# Shaping a minibinder against a Soul heme-binding protein

The target is a Soul heme-binding protein from a Flavobacteriales bacterium, possibly a single domain of it. Its site spans helix, strand and loop surfaces, mixing hydrophobic and charged side chains.

Target sequence: MKIKKKYYLFVPILITMFLVNSFFTTSQNLDETYIVLRKFDKVEIREYKPLLYVAYSDKEKKSGQNSYFRVLADYIFGANETNEKIAMTSPVVIKLHNEREMLFRMPKKYNKKNIPKPNNKDIDIVFSEKVLKATIRYSGYTNEQKEQRMIKELKNILLENNISHDNKFELLVYDPPYRLINRRNEISVRIK

Our starting 63-residue minibinder: QKVTEQDKKDFLKFMKRLKKEWKEAGDDEGKKEEIISQAFIAARFFLGDAGEDIENFIKKYFQ

Structure prediction before any mutation:
């Protein structure tokens, strides 16, 4: 039995499309840390699950952002009491109020009881309870000027919709495995 | 902020750790996917704006 050449070419194309679709679906469904309650304008209202973080801030020095990331990266790569390698999660959270503070969310298998203690005593273990947040998404590179512009836009939208917030803004940094889609950044704030 | 020589060194140290994890992942495509995501995040924090040059570097680094 002979199979025509065009069916052979069509089958590899279908398999490639399926793999790409599964890849995007898997990336979007990882962790499931929140549900979307409302969408309006450019804003999502989200309910976040209780989540566990490791956090670092430069309380004594105004060093560059690389020291924050290096400290937390060392922790997840084994600089902890059990020398455990811990998967990095998305997004990376940067608190923008007061001192800049960077947070890595712990994978869901970790809780207050089993999280390995950091070797670096300046790393804090932070538990976040269930919380409502408003987020605004933007793409491309980010810098302090763009962050402030997006904070102002989010504030204005919330004011127009009579939604109170705590004025403690966060930058959420996402990057997919490849640059097949635009870079995803979000400004987030606790509401109610 | 300008990228310093220390920033580049720290980025490459991070990439070296990721390459070890990449080799250990074998055929686990889900793990390799996570490693690439971590590389892009590291590039943003160590090197600032990630452009086409950084994207191509990361793709090539694990080949």
């Amino acid at each position: 039995m002979k199979i025509k050449k065009k069916y052979y070419l069509f089958v590899p194309i279908l398999i490639t499309m399926f793999l790409v679709n599964s890849f995007f679906t898997t990336s979007q469904n990882l962790d499931e840390t929140y549900i979307v309650l409302r969408k309006f304008d450019k804003v999502e209202i989200r309910e976040y699950k209780p989540l566990l973080y490791v956090a670092y801030s430069d309380k004594e020095k105004k060093s560059g952002q690389n020291s924050y990331f290096r400290v937390l990266a060392d922790y997840i790569f084994g600089a902890n009491e059990t020398n455990e390698k811990i998967a990095m999660t998305s997004p990376v959270v940067i608190k923008l109020h007061n001192e800049r503070e960077m947070l890595f969310r712990m994978p869901k298998k970790y809780n207050k009881k089993n999280i390995p203690k950091p070797n670096n005593k300046d790393i804090d273990i932070v538990f976040s309870e269930k919380v409502l947040k408003a987020t605004i998404r933007y793409s491309g590179y980010t810098n302090e000027q763009k962050e402030q512009r997006m904070i102002k836009e989010l504030k204005n939208i919330l004011l127009e919709n009579n939604i109170s917030h705590d004025n403690k803004f966060e930058l959420l940094v996402y990057d997919p495995p490849y640059r097949l889609i635009n870079r995803r950044n979000e400004i987030s704030v606790r509401i109610k | 902020q300008k990228v310093t020589e220390q920033d580049k060194k720290d980025f490459l140290k991070f990439m070296k750790r990721l390459k070890k994890e990449w080799k250990e992942a074998g055929d686990d495509e889900g793990k390799k996917e996570e490693i690439i995501s971590q590389a892009f995040i590291a590039a943003r924090f160590f090197l600032g704006d990630a452009g086409e040059d950084i994207e191509n570097f990361i793709k090539k680094y694990f080949q």

Every structure and binding outcome here comes from computation, and nothing has been measured. Each mutant is built on, and compared with, the best design so far, the incumbent.

## The target's helical face

How does F46V change binding? Hardly at all, in the prediction, so the incumbent stays. Phe46, on the binder's second helix, rests against target Phe69 and Arg70. The smaller valine only grazes Phe69, and binder Leu18 loses target Phe77, yet the full ring seems dispensable.

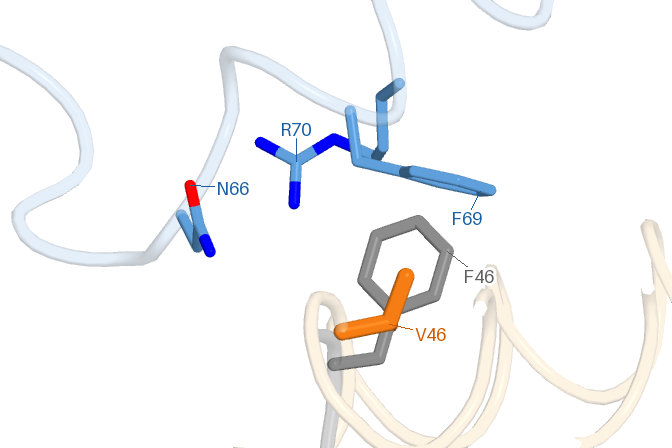
F46V beside target Asn66, Phe69 and Arg70, with the old side chain gray, the new one orange and target residues blue. Only one of the repeated predictions is pictured each time, with dashes for its possible hydrogen bonds; the text counts only contacts that most of the models share.

Is A42G deleterious? No, it is predicted to be advantageous, and it becomes the incumbent. Removing this second-helix methyl leaves little contact with target Phe69, but binder Arg17 now packs against target Asp74, and binder Glu21 forms a salt bridge with target Lys85. Perhaps less bulk lets the helices settle differently.

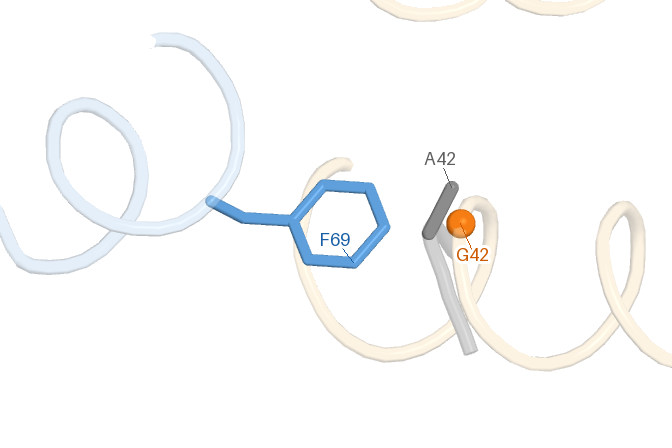
A42G beside target Phe69.

Is R17Y/S37A a gain or a loss? A predicted loss, with no reliable placement on the target. In the incumbent, first-helix Arg17 pairs with target Asp74 and leans on target Phe77, while second-helix Ser37 meets target Asp175. Tyrosine cannot keep that salt bridge, a plausible cost, though neither replacement is tested alone.

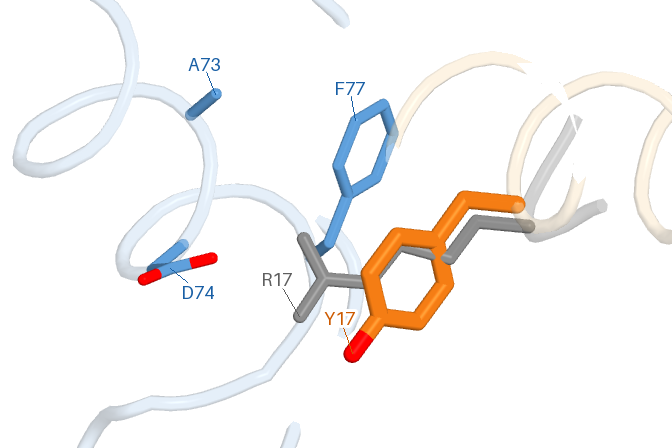
R17Y beside target Ala73, Asp74 and Phe77.

Is D10W/R17Q/Q38E harmful or helpful? Very harmful to the modelled complex, whose arrangement becomes uncertain. Binder Asp10 and Arg17 give up the charges that pair with target Arg70 and Asp74, and binder Gln38 turns acidic beside the target's hydrophobic Met88. Any of these could contribute.

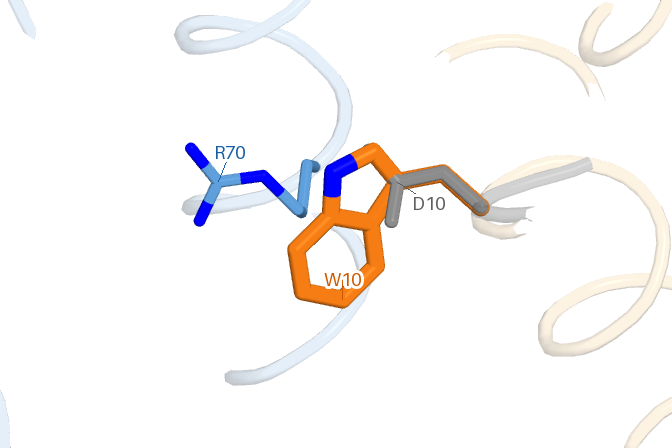
D10W laid onto the earlier design's pose, beside target Arg70.

Might F14I bind more poorly? Yes, far poorer binding is expected, and no dependable pose emerges. Binder Phe14 reaches from the first helix to target Phe69, Ala73 and Phe77. Isoleucine is hydrophobic too, so this patch probably needs the reach and flat face of a ring.

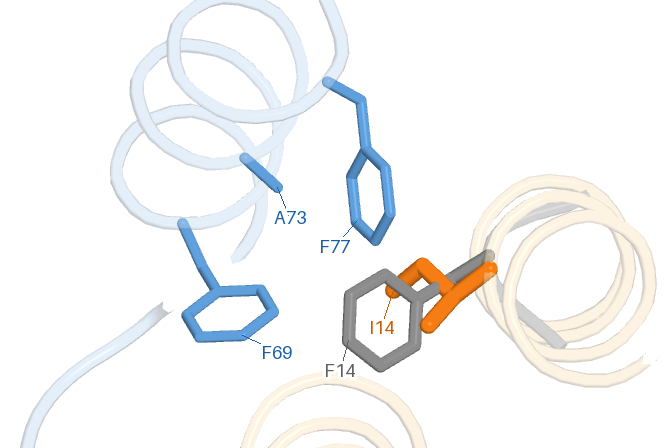
F14I on the earlier pose, with target Phe69, Ala73 and Phe77.

## The target's strands and neighbouring loops

Does R44L make the binder stick better? No, predicted binding is much worse, with no clear docking. Second-helix Arg44 lies against target Val173 and Arg183 and hydrogen-bonds to target Asn185. Leucine would relieve repulsion between the arginines, but it cannot hydrogen-bond, which may matter more.

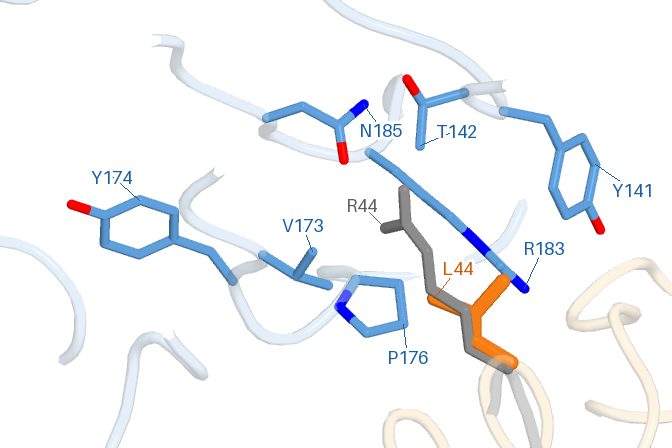
R44L on the earlier pose, with target residues including Val173, Arg183 and Asn185.

What does D49V do to binding? It erodes it, by the computation. This binder loop residue trades a faint contact with target Tyr141 for one with target Arg183. Binder Phe46 gains target Asn66, but binder Arg17 loses its packing on target Asp74, and binder Glu21 its bridge to target Lys85. The harm may therefore be indirect.

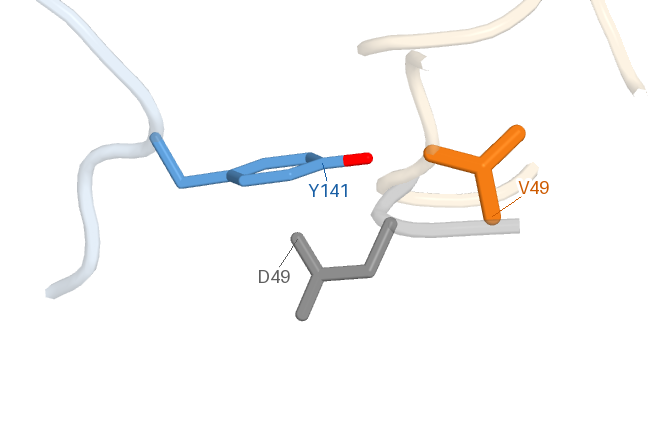
D49V beside target Tyr141.

Is D10F/E21Y/F45M deleterious? Yes, severely so in the prediction, which finds no convincing pose. Binder Asp10 and Glu21 surrender the charges facing target Arg70 and Lys85. Meanwhile flexible methionine replaces binder Phe45, a ring nested among target Phe69, Val92, Ile94, Met102 and Val173. We cannot separate lost charge from lost shape.

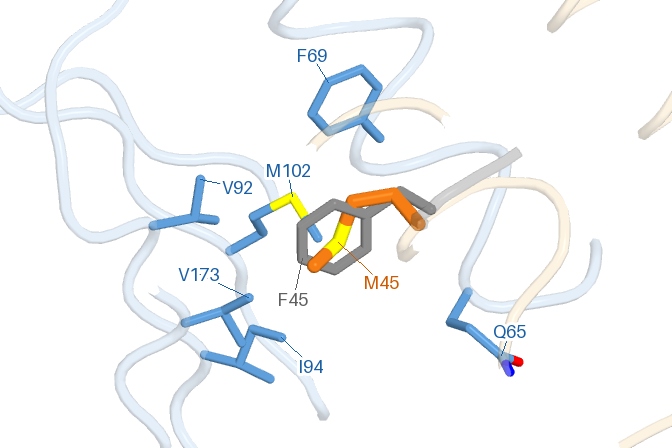
F45M among target Gln65, Phe69, Val92, Ile94, Met102 and Val173.

Would you call R17E/F45Q a gain or a loss? A computed loss, with the binder's position unresolved. Binder residue 17 would now face target Asp74 with a like charge, and binder residue 45 would bring an amide into the hydrophobic pocket. Either mismatch could be responsible.

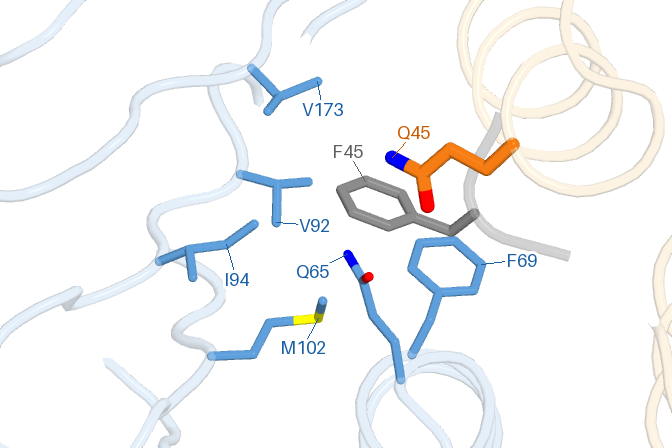
F45Q on the earlier pose, among target Gln65, Phe69, Val92, Ile94, Met102 and Val173.

Does E34K/F40L harm or help the complex? It is predicted to help, and both replacements carry forward. On the second helix, Leu40 packs against target Pro176, which phenylalanine only brushed. Binder Lys34 just reaches target Met88, where glutamate had no steady partner, and binder Ser37 gains a hydrogen bond to the Pro176 backbone. Together they seem to fit this target loop more closely.

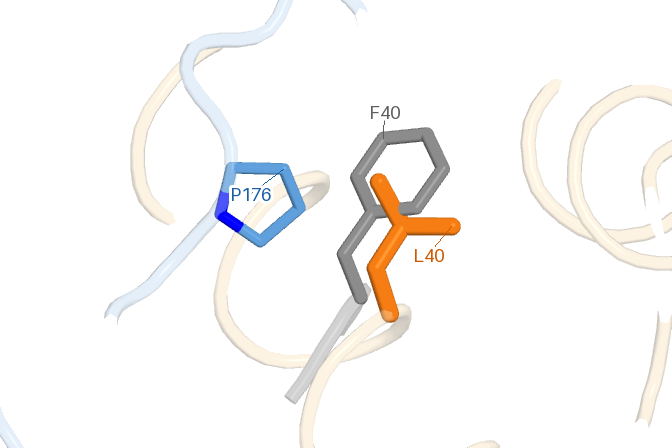
F40L beside target Pro176.

## The aromatic patch and the flanking loops

Should we expect poorer binding from F14Y/R44Q/A50S? No, it is predicted to bind better and takes over as incumbent. Binder Tyr14 keeps the ring's contacts with target Phe69, Ala73 and Phe77. Binder Gln44 hydrogen-bonds to target Arg183, replacing a like-charge encounter. In the binder's loop, Ser50 meets target Tyr141 and Arg183, where alanine had no lasting contact, and binder Asp7 also gains target Asn66. Relieving repulsion while staying polar is an attractive explanation, but the credit belongs to the set.

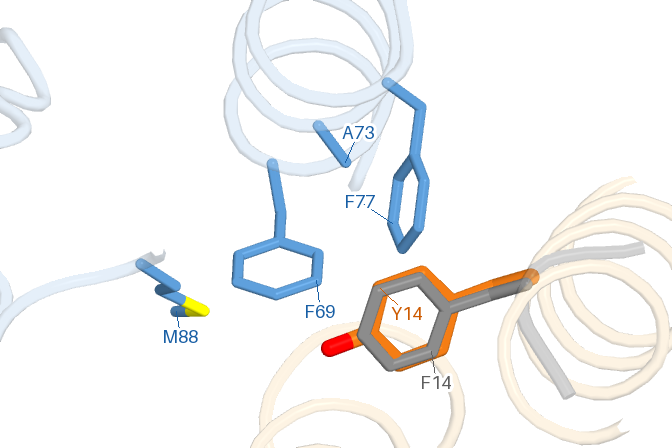
F14Y with target Phe69, Ala73, Phe77 and Met88.

Does S37A/Q38N/E55L tighten the binder's hold? Yes, modelled binding improves, giving a new incumbent. Binder Ala37 and Asn38 retain target Asp175 and Met88, respectively. The hydrogen bond to target Pro176 goes, and third-helix residue 55 exchanges a salt bridge with target Arg183 for a glancing touch on target Tyr178. In return, binder Tyr14 reaches Met88 and binder Lys34 pairs with Asp175. Smaller side chains may allow that closer approach.

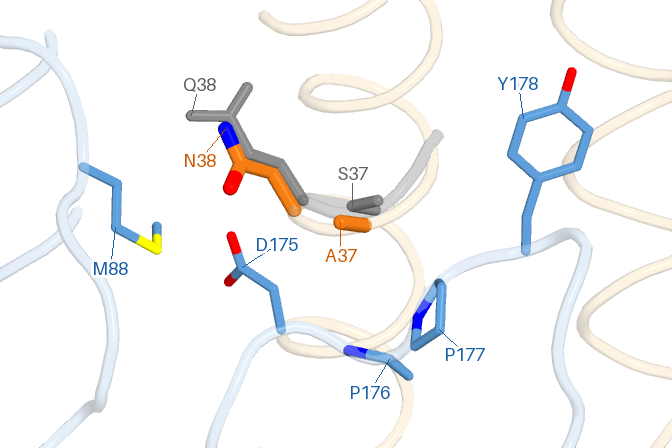
S37A/Q38N with target Met88, Asp175, Pro176, Pro177 and Tyr178.

How does A37R/I41E/L55A affect binding? Predicted binding falls sharply, leaving no trustworthy pose. Binder Ile41 covers target Phe69 and Pro176, an unfriendly setting for glutamate. Arginine in place of binder Ala37 may crowd target Asp175 despite their opposite charges, while binder Leu55 has only its slight Tyr178 contact to lose. The individual costs remain unknown.

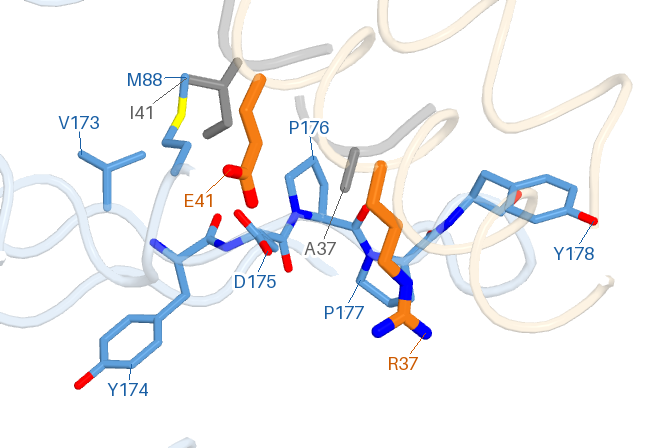
I41E and A37R on the earlier pose, with target residues including Met88, Asp175 and Pro176.

## The edges of the site

Is F46Q/S50M deleterious? Yes, strongly, according to a prediction that cannot place the binder securely. Binder Phe46 lies on target Phe69 and Arg70, and its backbone hydrogen-bonds to target Asn66. Since valine was tolerated earlier, glutamine's polarity is a likelier problem than the missing ring. Alternatively, methionine may be too large where binder Ser50 meets target Tyr141 and Arg183.

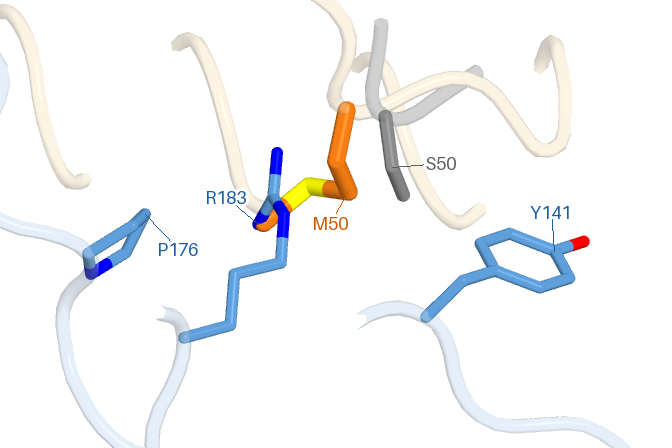
S50M on the earlier pose, with target Tyr141, Pro176 and Arg183.

Is D7S/E33Y a gain or a loss? A large predicted loss, without a settled pose. First-helix Asp7 only skims target Gln65 and Asn66, and second-helix Glu33 has no steady target partner. The contacts do not explain this result.

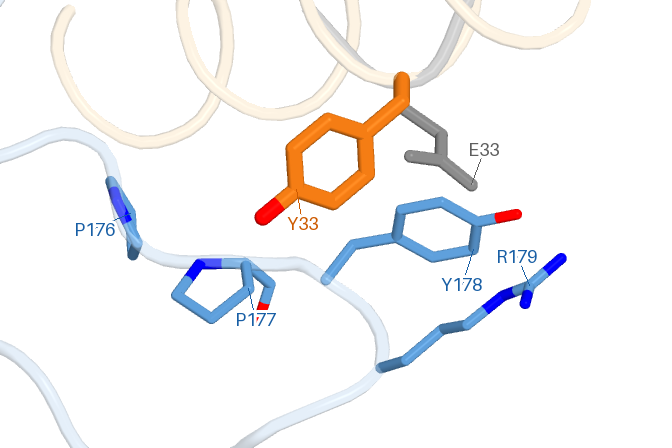
E33Y on the earlier pose, with target Pro176, Pro177, Tyr178 and Arg179.

Is D10E/E52V helpful or harmful? Very harmful in the model, and the docking becomes doubtful. Binder Asp10 packs against target Arg70 and forms a salt bridge that longer glutamate might distort. Third-helix Glu52 makes no consistent target contact, but valine could unsettle that helix. Neither explanation is isolated.

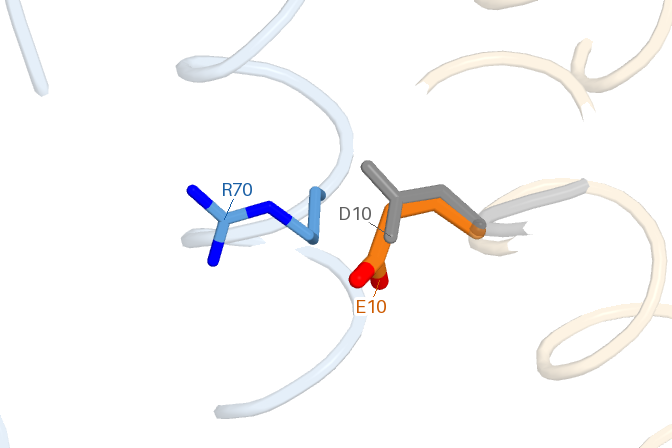
D10E on the earlier pose, beside target Arg70.

## The whole interface

The best design carries F14Y/E34K/S37A/Q38N/F40L/A42G/R44Q/A50S/E55L. It is predicted to bind far better than the start, with a confidently modelled interface.

Its sequence: QKVTEQDKKDFLKYMKRLKKEWKEAGDDEGKKEKIIANALIGAQFFLGDSGEDILNFIKKYFQ

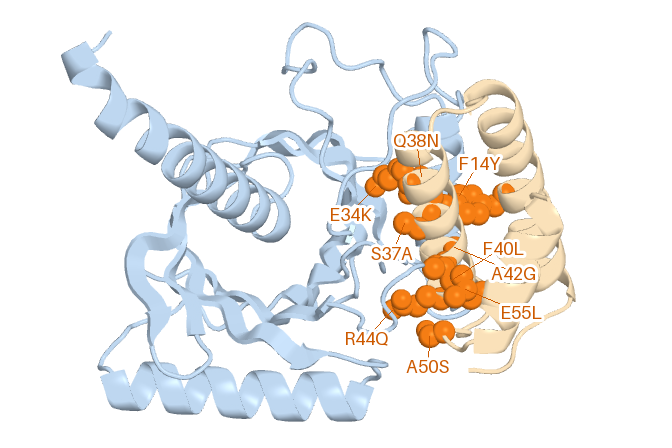
The final complex, with the target pale blue, the binder pale orange and side chains that differ from the start as orange spheres.

So what does this target want? The predictions favor a hydrophobic centre: an aromatic ring at binder position 14 against target Phe69 and Phe77, binder Phe45 in the pocket lined by the strands, and aliphatic side chains at binder positions 40 and 41 over target Pro176. Binder position 46 tolerates a smaller hydrophobe, at least in the starting design.

Around that centre they favor complementary charges, with binder Asp10, Arg17 and Lys34 facing target Arg70, Asp74 and Asp175. They also favor small residues at binder positions 37, 42 and 50, and a neutral hydrogen-bonding side chain at 44, beside target Arg183.

Single replacements argue against isoleucine at binder position 14, leucine at 44 and valine at 49. Combined replacements argue, less specifically, against removing the first helix's salt bridges, putting polar groups in the hydrophobic centre, or adding bulk at 37 and 50.